# Designing a minibinder against a DUF4279 domain-containing protein

The target is a DUF4279 domain-containing protein from Bacteroidota.

Target sequence: MKYQNLYIDFEPSWETYNKVTEIIGRIPQKHEKSEFDETNEPSTWWLQLLEDEENDIYVDFINVFMDLLEPKFDKLKNIGIEKENILIWLVYEYEQQCALGFNPKELERLGKNGIALNIDCHERRK

Starting binder sequence: GISSAERLKQLLRQLKVAPTDRAILEEALATAQQVAVDYPDDKKIFDDAQLPFFRVQKALRKL

Predicted complex (target, then binder):
Amino acid sequence: MKYQNLYIDFEPSWETYNKVTEIIGRIPQKHEKSEFDETNEPSTWWLQLLEDEENDIYVDFINVFMDLLEPKFDKLKNIGIEKENILIWLVYEYEQQCALGFNPKELERLGKNGIALNIDCHERRK
Amino acid sequence: GISSAERLKQLLRQLKVAPTDRAILEEALATAQQVAVDYPDDKKIFDDAQLPFFRVQKALRKL
């Protein structure tokens, strides 16, 4: 199973959370209180891409997320959200081996914009 | 002994007081990763540890 998360991190605030929804123009994943957050207000806004279990062709998640973000960086900055507050995360739950490759243009796009990509590869456990 | 999830909470509280302490940051990073290892079937706790991992990783890179 592979899934990809876009995280936008900020100081806890429903006001900021709602402004991010308006700026990005997408309905985020439902906010739930984090196990590791002591506040009752959201400190992150996030969107998930899920691969179908029947797996169609490779999901181009870097370009999907960057297409959402690039036209909005100035608006995000105006509400106090810098590029260092944004993270793309790939989770790959593999059965026997984990093999990943990235197009050089996708990597360049992330690097030019200063957007972090984290990867968690772990073996599927029953 | 306490769980990796409880230890991570303790370390994140310590980082509020000492946000640039390398030893605390390094333990927090390893502990956030250990949460992913310890809770593979609890998607909420697994996913919840991603943001602390990222925040600690950023703090370490700035040292």

All structures and binding effects described here are computed, not measured.

## Round 1: F54V

Is the F54V binder predicted to bind more tightly than the baseline, here the starting design?

Result: No, predicted binding is weaker. Phe54, in binder helix 3, rests against the target's Leu87. Valine also reaches target Trp89 and Asn118, but the pose shifts and contacts elsewhere break, including binder Lys16's salt bridge to target Glu38. The small side chain may fill this site poorly. Phe54 stays.

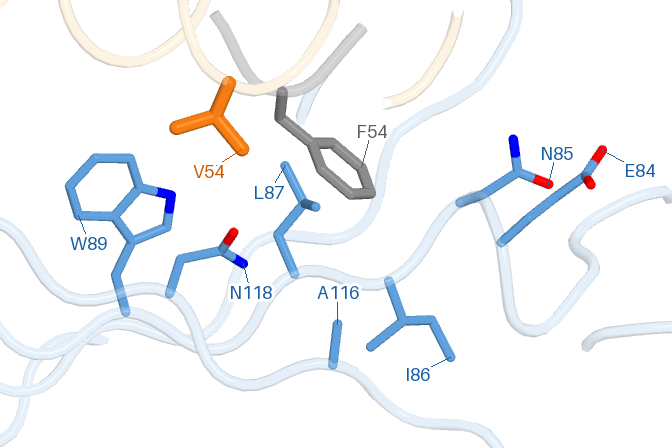
F54V near target Leu87, Trp89 and Asn118, with the old side chain gray, the new one orange and target residues blue. The close-ups each come from a single predicted structure, whose polar contacts are dashed; only those that persist from model to model count as bonds in the text.

## Round 2: D47R

Does D47R favour or disfavour predicted binding?

Result: It favours it. Asp47, in binder helix 3, hydrogen-bonds to the target's Tyr3. Arginine instead forms a salt bridge with target Glu32 and lies against Trp46. Its length and positive charge probably suit this pairing of acid and aromatic ring. D47R joins the baseline.

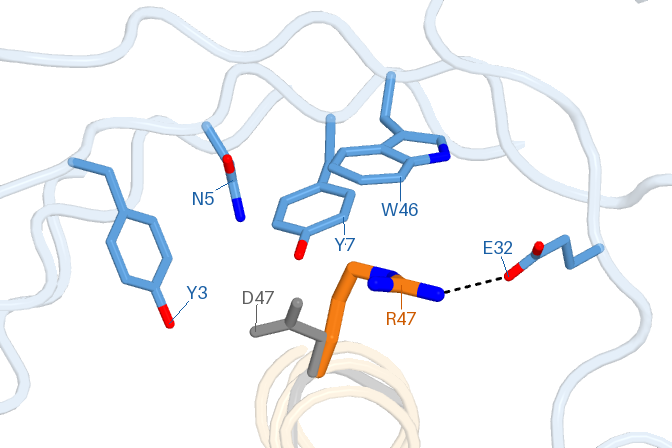
D47R with target Tyr3, Glu32 and Trp46.

## Round 3: D48W

Is D48W a predicted gain, loss or neutral change in binding?

Result: A large loss. Asp48, in binder helix 3, nestles against the target's loop at Ser34, Glu35 and Phe36, hydrogen-bonding to the Glu35 backbone. With tryptophan, the complex cannot be modelled reliably. The bulky ring may not fit, and Asp48 stays.

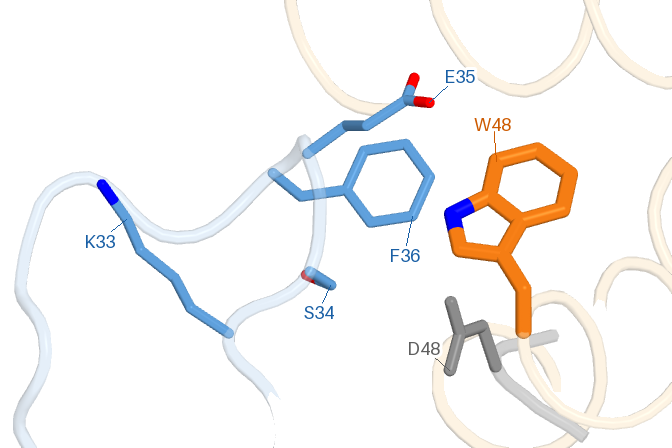
D48W beside target Ser34, Glu35 and Phe36.

## Round 4: K58R

Is the K58R variant expected to bind more tightly than the baseline?

Result: No, predicted binding is essentially unchanged. Lys58, late in binder helix 3, hydrogen-bonds to the backbone of target Glu84. Arginine keeps that bond, leans on Glu84 and adds a salt bridge to target Asp9. The added contacts bring no clear benefit, so lysine remains.

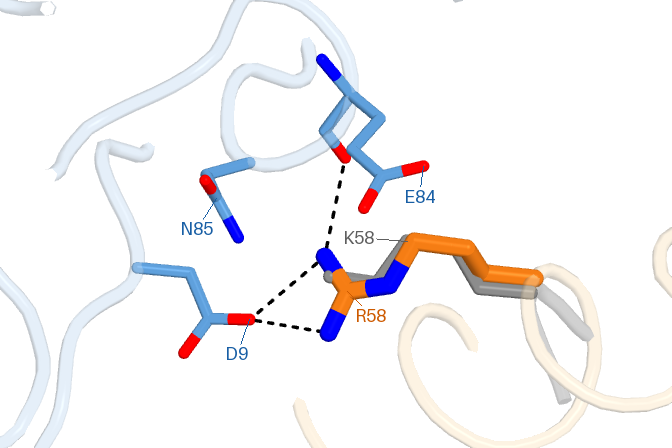
K58R with target Asp9 and Glu84.

## Round 5: D48L

Does D48L help or hinder modelled binding?

Result: It hinders it greatly. Binder Asp48's fit against the target loop again gives way to an uncertain binding arrangement. Leucine is much smaller than tryptophan, so losing the carboxylate that bonds to target Glu35's backbone may matter as well as size. Asp48 is kept.

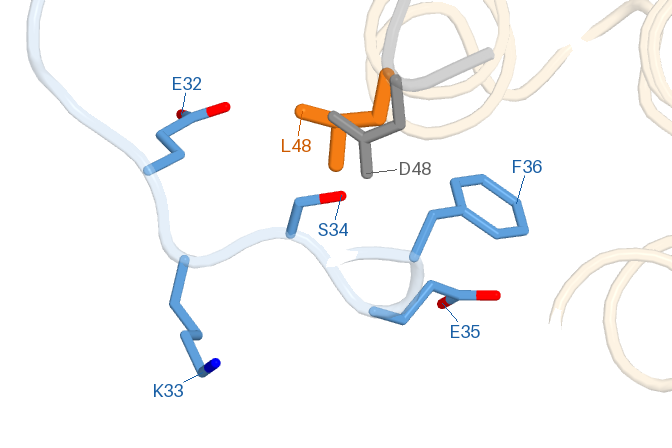
D48L beside the target loop from Glu32 to Phe36.

## Round 6: L51W

How would you label L51W for predicted binding: gain, loss or neutral?

Result: Loss. Leu51, midway along binder helix 3, touches the target's Tyr7 and Thr44. Tryptophan keeps those neighbours and extends to target Ser34 and Trp46. Despite the wider reach, a rigid ring may sit awkwardly here. The substitution is dropped.

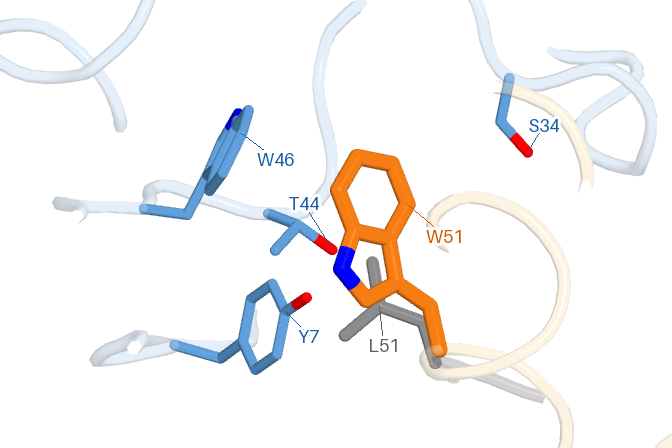
L51W among target Tyr7, Ser34, Thr44 and Trp46.

## Round 7: F54W

Does F54W give tighter predicted binding than the baseline?

Result: No, it is about the same. Binder Phe54 now contacts target Asn85 and Leu87, and tryptophan adds Asp9 and Ile86. Elsewhere, binder Arg55 gains a hydrogen bond to target Thr44, while binder Gln50 stops resting on target Tyr7. The site seems to accept either aromatic, and Phe54 stays.

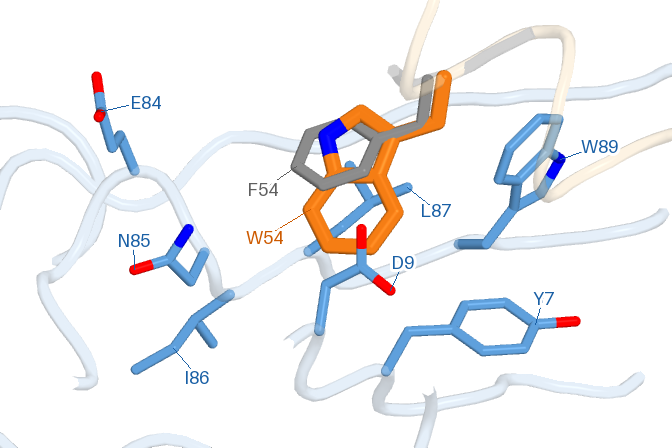
F54W with target Asp9, Asn85, Ile86 and Leu87.

## Round 8: D48Y

Is D48Y predicted to favour binding or disfavour it?

Result: It strongly disfavours it. Tyrosine hydrogen-bonds to target Glu32 and still touches Ser34 and Phe36, but lacks aspartate's bond to the Glu35 backbone. Binder Lys44 also loses its bond to the backbone of target Lys33. This loop appears to need the short, polar Asp48, which is retained.

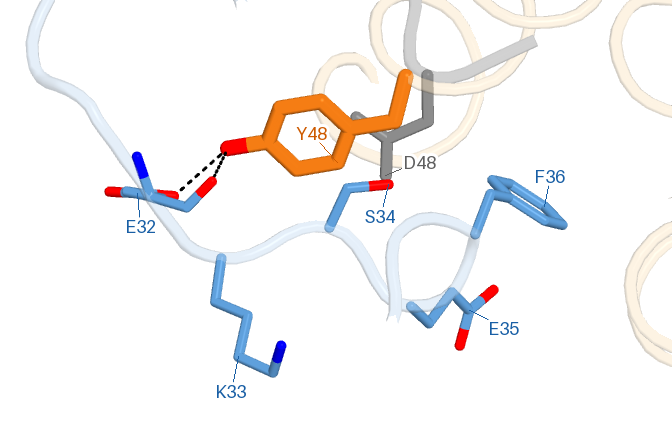
D48Y beside target Glu32, Ser34, Glu35 and Phe36.

## Round 9: K44Q

Does K44Q count as a gain, a loss or neutral for computed binding?

Result: A loss. Lys44, early in binder helix 3, hydrogen-bonds to the backbone of target Lys33. The shorter, uncharged glutamine only grazes target Glu32 and Lys33, and binder Asp48 rests less closely on target Glu35. Lysine probably helps secure this loop, and it stays.

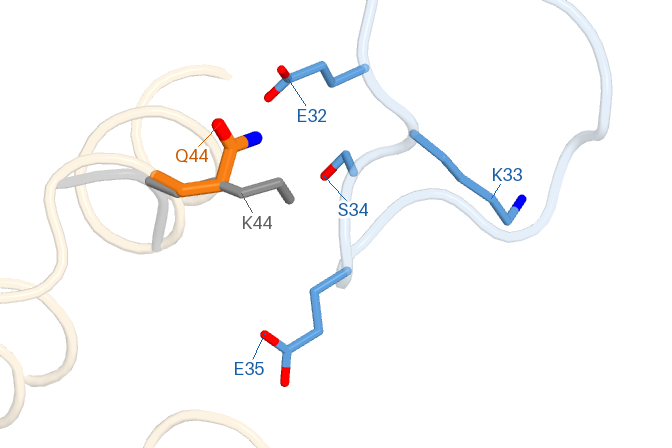
K44Q near target Glu32 and Lys33.

## Round 10: F54N

Should the F54N variant bind more tightly than the baseline?

Result: No, binding is predicted to weaken. Asparagine keeps the contact with target Leu87 and hydrogen-bonds to Trp89, but gives up Asn85. Binder Phe46 also parts from target His122. As with valine, a smaller residue seems a poor replacement for a broad aromatic face. Phe54 remains.

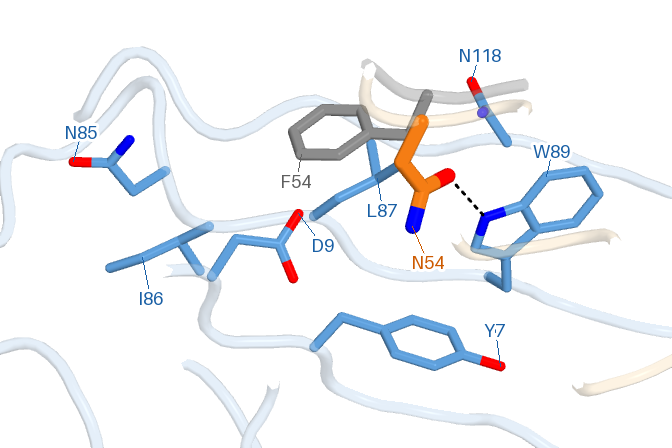
F54N with target Asn85, Leu87 and Trp89.

## Round 11: L51Y

Does L51Y work for or against predicted binding?

Result: Against it. Tyrosine hydrogen-bonds to target Asp9, Thr44 and the Ser43 backbone, but loses leucine's contact with target Tyr7. Since tryptophan keeps that contact and also fares worse, aromatic bulk is the likelier shared problem. The baseline is unchanged.

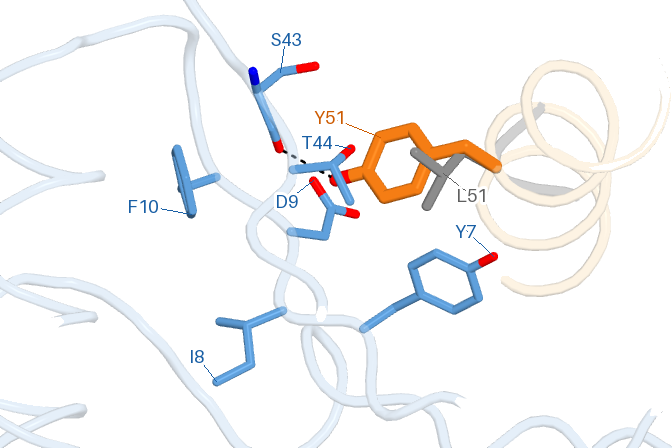
L51Y among target Tyr7, Asp9, Ser43 and Thr44.

## Round 12: R55E

Which label fits the predicted binding effect of R55E: gain, loss or neutral?

Result: Loss, and a large one. Arg55, in binder helix 3, forms a salt bridge with target Asp9 and a hydrogen bond to Ser43. Glutamate removes both and places a negative charge beside Asp9, probably repelling it. Binder Gln50, Phe54 and Gln57 also lose contacts. Arg55 is kept.

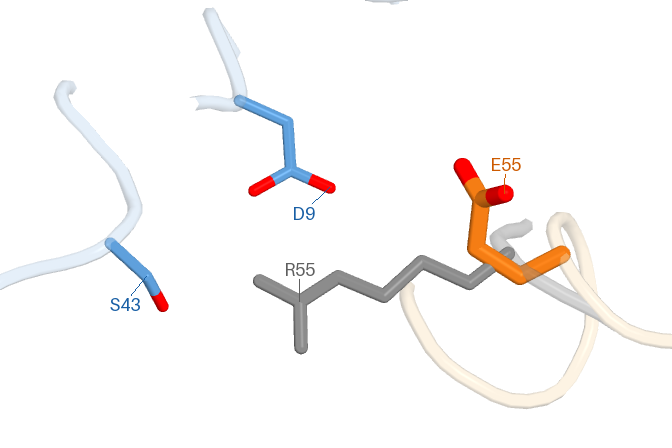
R55E facing target Asp9 and Ser43.

## Round 13: R47I

Is the R47I variant modelled as a tighter binder than the baseline?

Result: No, predicted binding is weaker. Isoleucine preserves binder Arg47's contact with target Trp46 but cannot form its salt bridge to Glu32. With aspartate also behind arginine, a long, positive side chain seems to be what helps. Arg47 stays.

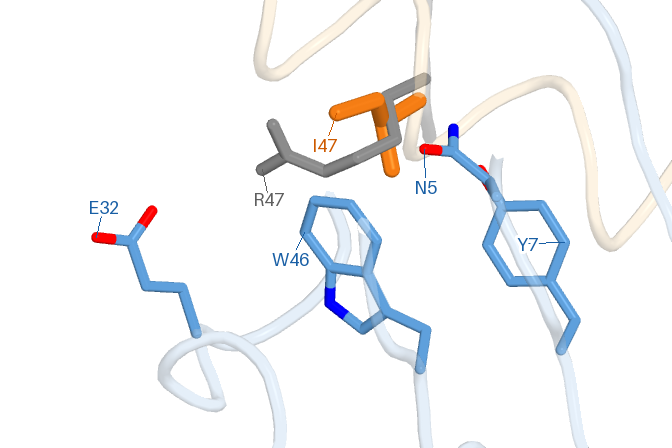
R47I with target Glu32 and Trp46.

## Round 14: L51M

Does L51M favour or disfavour computed binding?

Result: It favours it. Methionine keeps leucine's contacts with target Tyr7 and Thr44 and extends to Asp9. Binder Arg55 gains a hydrogen bond to target Thr44, though binder Phe54 leaves target Asn85. A slender, flexible chain plausibly fits where rings do not. L51M enters the baseline.

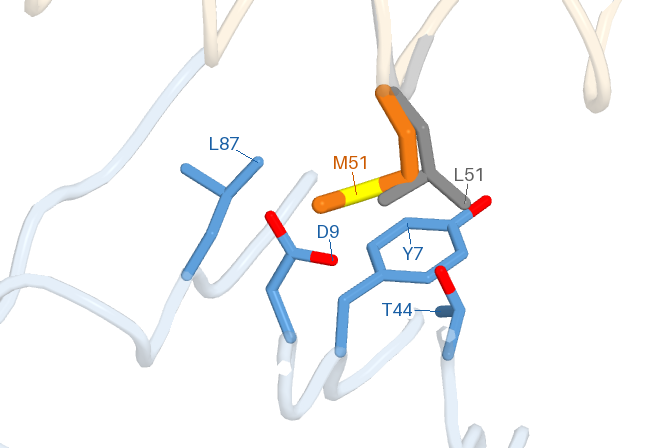
L51M among target Tyr7, Asp9 and Thr44.

## Round 15: R13H + P40Y + A49V

Is R13H + P40Y + A49V a gain, a loss or neutral for predicted binding?

Result: A gain. In binder helix 1, His13 replaces arginine's salt bridge to target Glu38 with a hydrogen bond. Tyr40, in the loop before helix 3, lies against target Arg125, as proline does. In helix 3, Val49 presses on target Phe36, which alanine only brushes. Fuller packing may help, but this round cannot separate the substitutions. All three are carried forward.

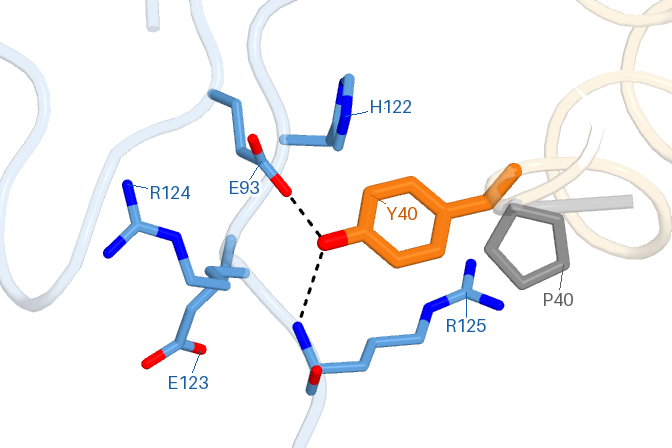
P40Y near target His122, Arg124 and Arg125.

## Round 16: P52M + R55H + Q57L

Is the P52M + R55H + Q57L variant predicted to bind more tightly than the baseline?

Result: No, predicted binding is far weaker. All three lie in binder helix 3. Met52 touches target Phe36, as proline does. His55 trades the salt bridge to target Asp9 for a hydrogen bond and loses the bonds to Ser43 and Thr44. Leu57 gives up glutamine's hydrogen bond to target Asn118 and finds no stable partner. Losing Arg55 is a plausible cause, given R55E, but no substitution is isolated and none is kept.

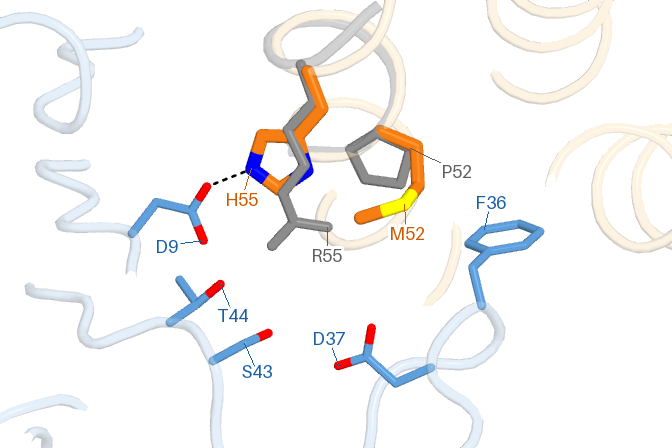
R55H and P52M with target Asp9, Phe36, Ser43 and Thr44.

## Round 17: H13R

Is H13R expected to favour binding or disfavour it?

Result: Neither, it seems. Arginine restores the salt bridge to target Glu38 in place of histidine's hydrogen bond, with little effect. This suggests that the gain in round 15 comes from P40Y, A49V or both. His13 stays.

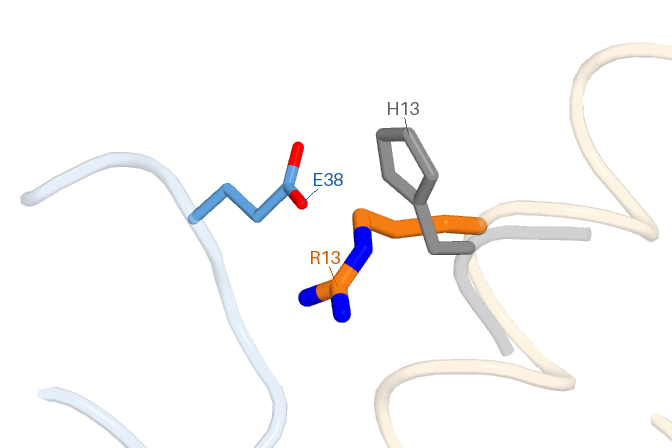
H13R facing target Glu38.

## Round 18: K58R

On the present baseline, is K58R a gain, a loss or neutral for predicted binding?

Result: Neutral. Arginine again keeps the bond to target Glu84's backbone and adds a salt bridge to Asp9. Binder Arg55 already pairs with Asp9, which may leave little for another positive charge to add. Lys58 remains.

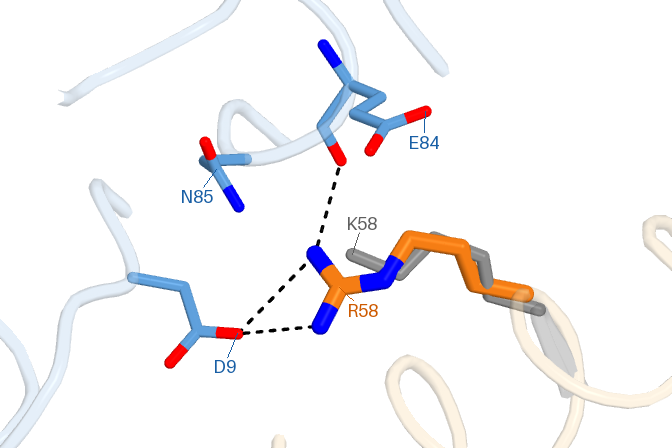
K58R beside target Asp9, Glu84 and Asn85.

## The final design

The best design comes from round 15 and carries R13H + P40Y + D47R + A49V + L51M. It is predicted to bind far better than the starting binder, and its interface is modelled with confidence.

Final binder sequence: GISSAERLKQLLHQLKVAPTDRAILEEALATAQQVAVDYYDDKKIFRDVQMPFFRVQKALRKL

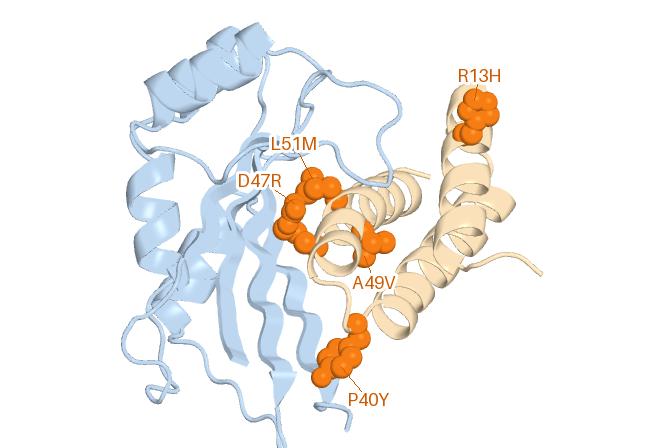
The final complex, with the target pale blue, the binder pale orange and side chains that differ from the start as orange spheres.

## What this target wants from a binder

The predictions favour a binder whose helix 3 lies across the target's strands and, with helix 1, surrounds target Phe36. The most sensitive positions tested singly are binder Asp48, short and polar against the Glu35 backbone, and Arg55, positive opposite Asp9. Binder Lys44 helps hold the same loop as Asp48.

Binder position 47 does best with arginine near target Trp46 and Glu32, although its salt bridge is absent from the final model. Position 51 prefers flexible methionine against target Tyr7, and position 54 a large aromatic over target Leu87. Tyr40 and Val49 are favoured together, their separate contributions unknown. Position 13 accepts histidine or arginine, and position 58 lysine or arginine.

The predictions argue against hydrophobic or aromatic residues at 48, negative charge at 55, aromatic rings at 51, small residues at 54, and giving up the positive side chains at 44 and 47. Extra contacts alone do not reliably improve predicted binding.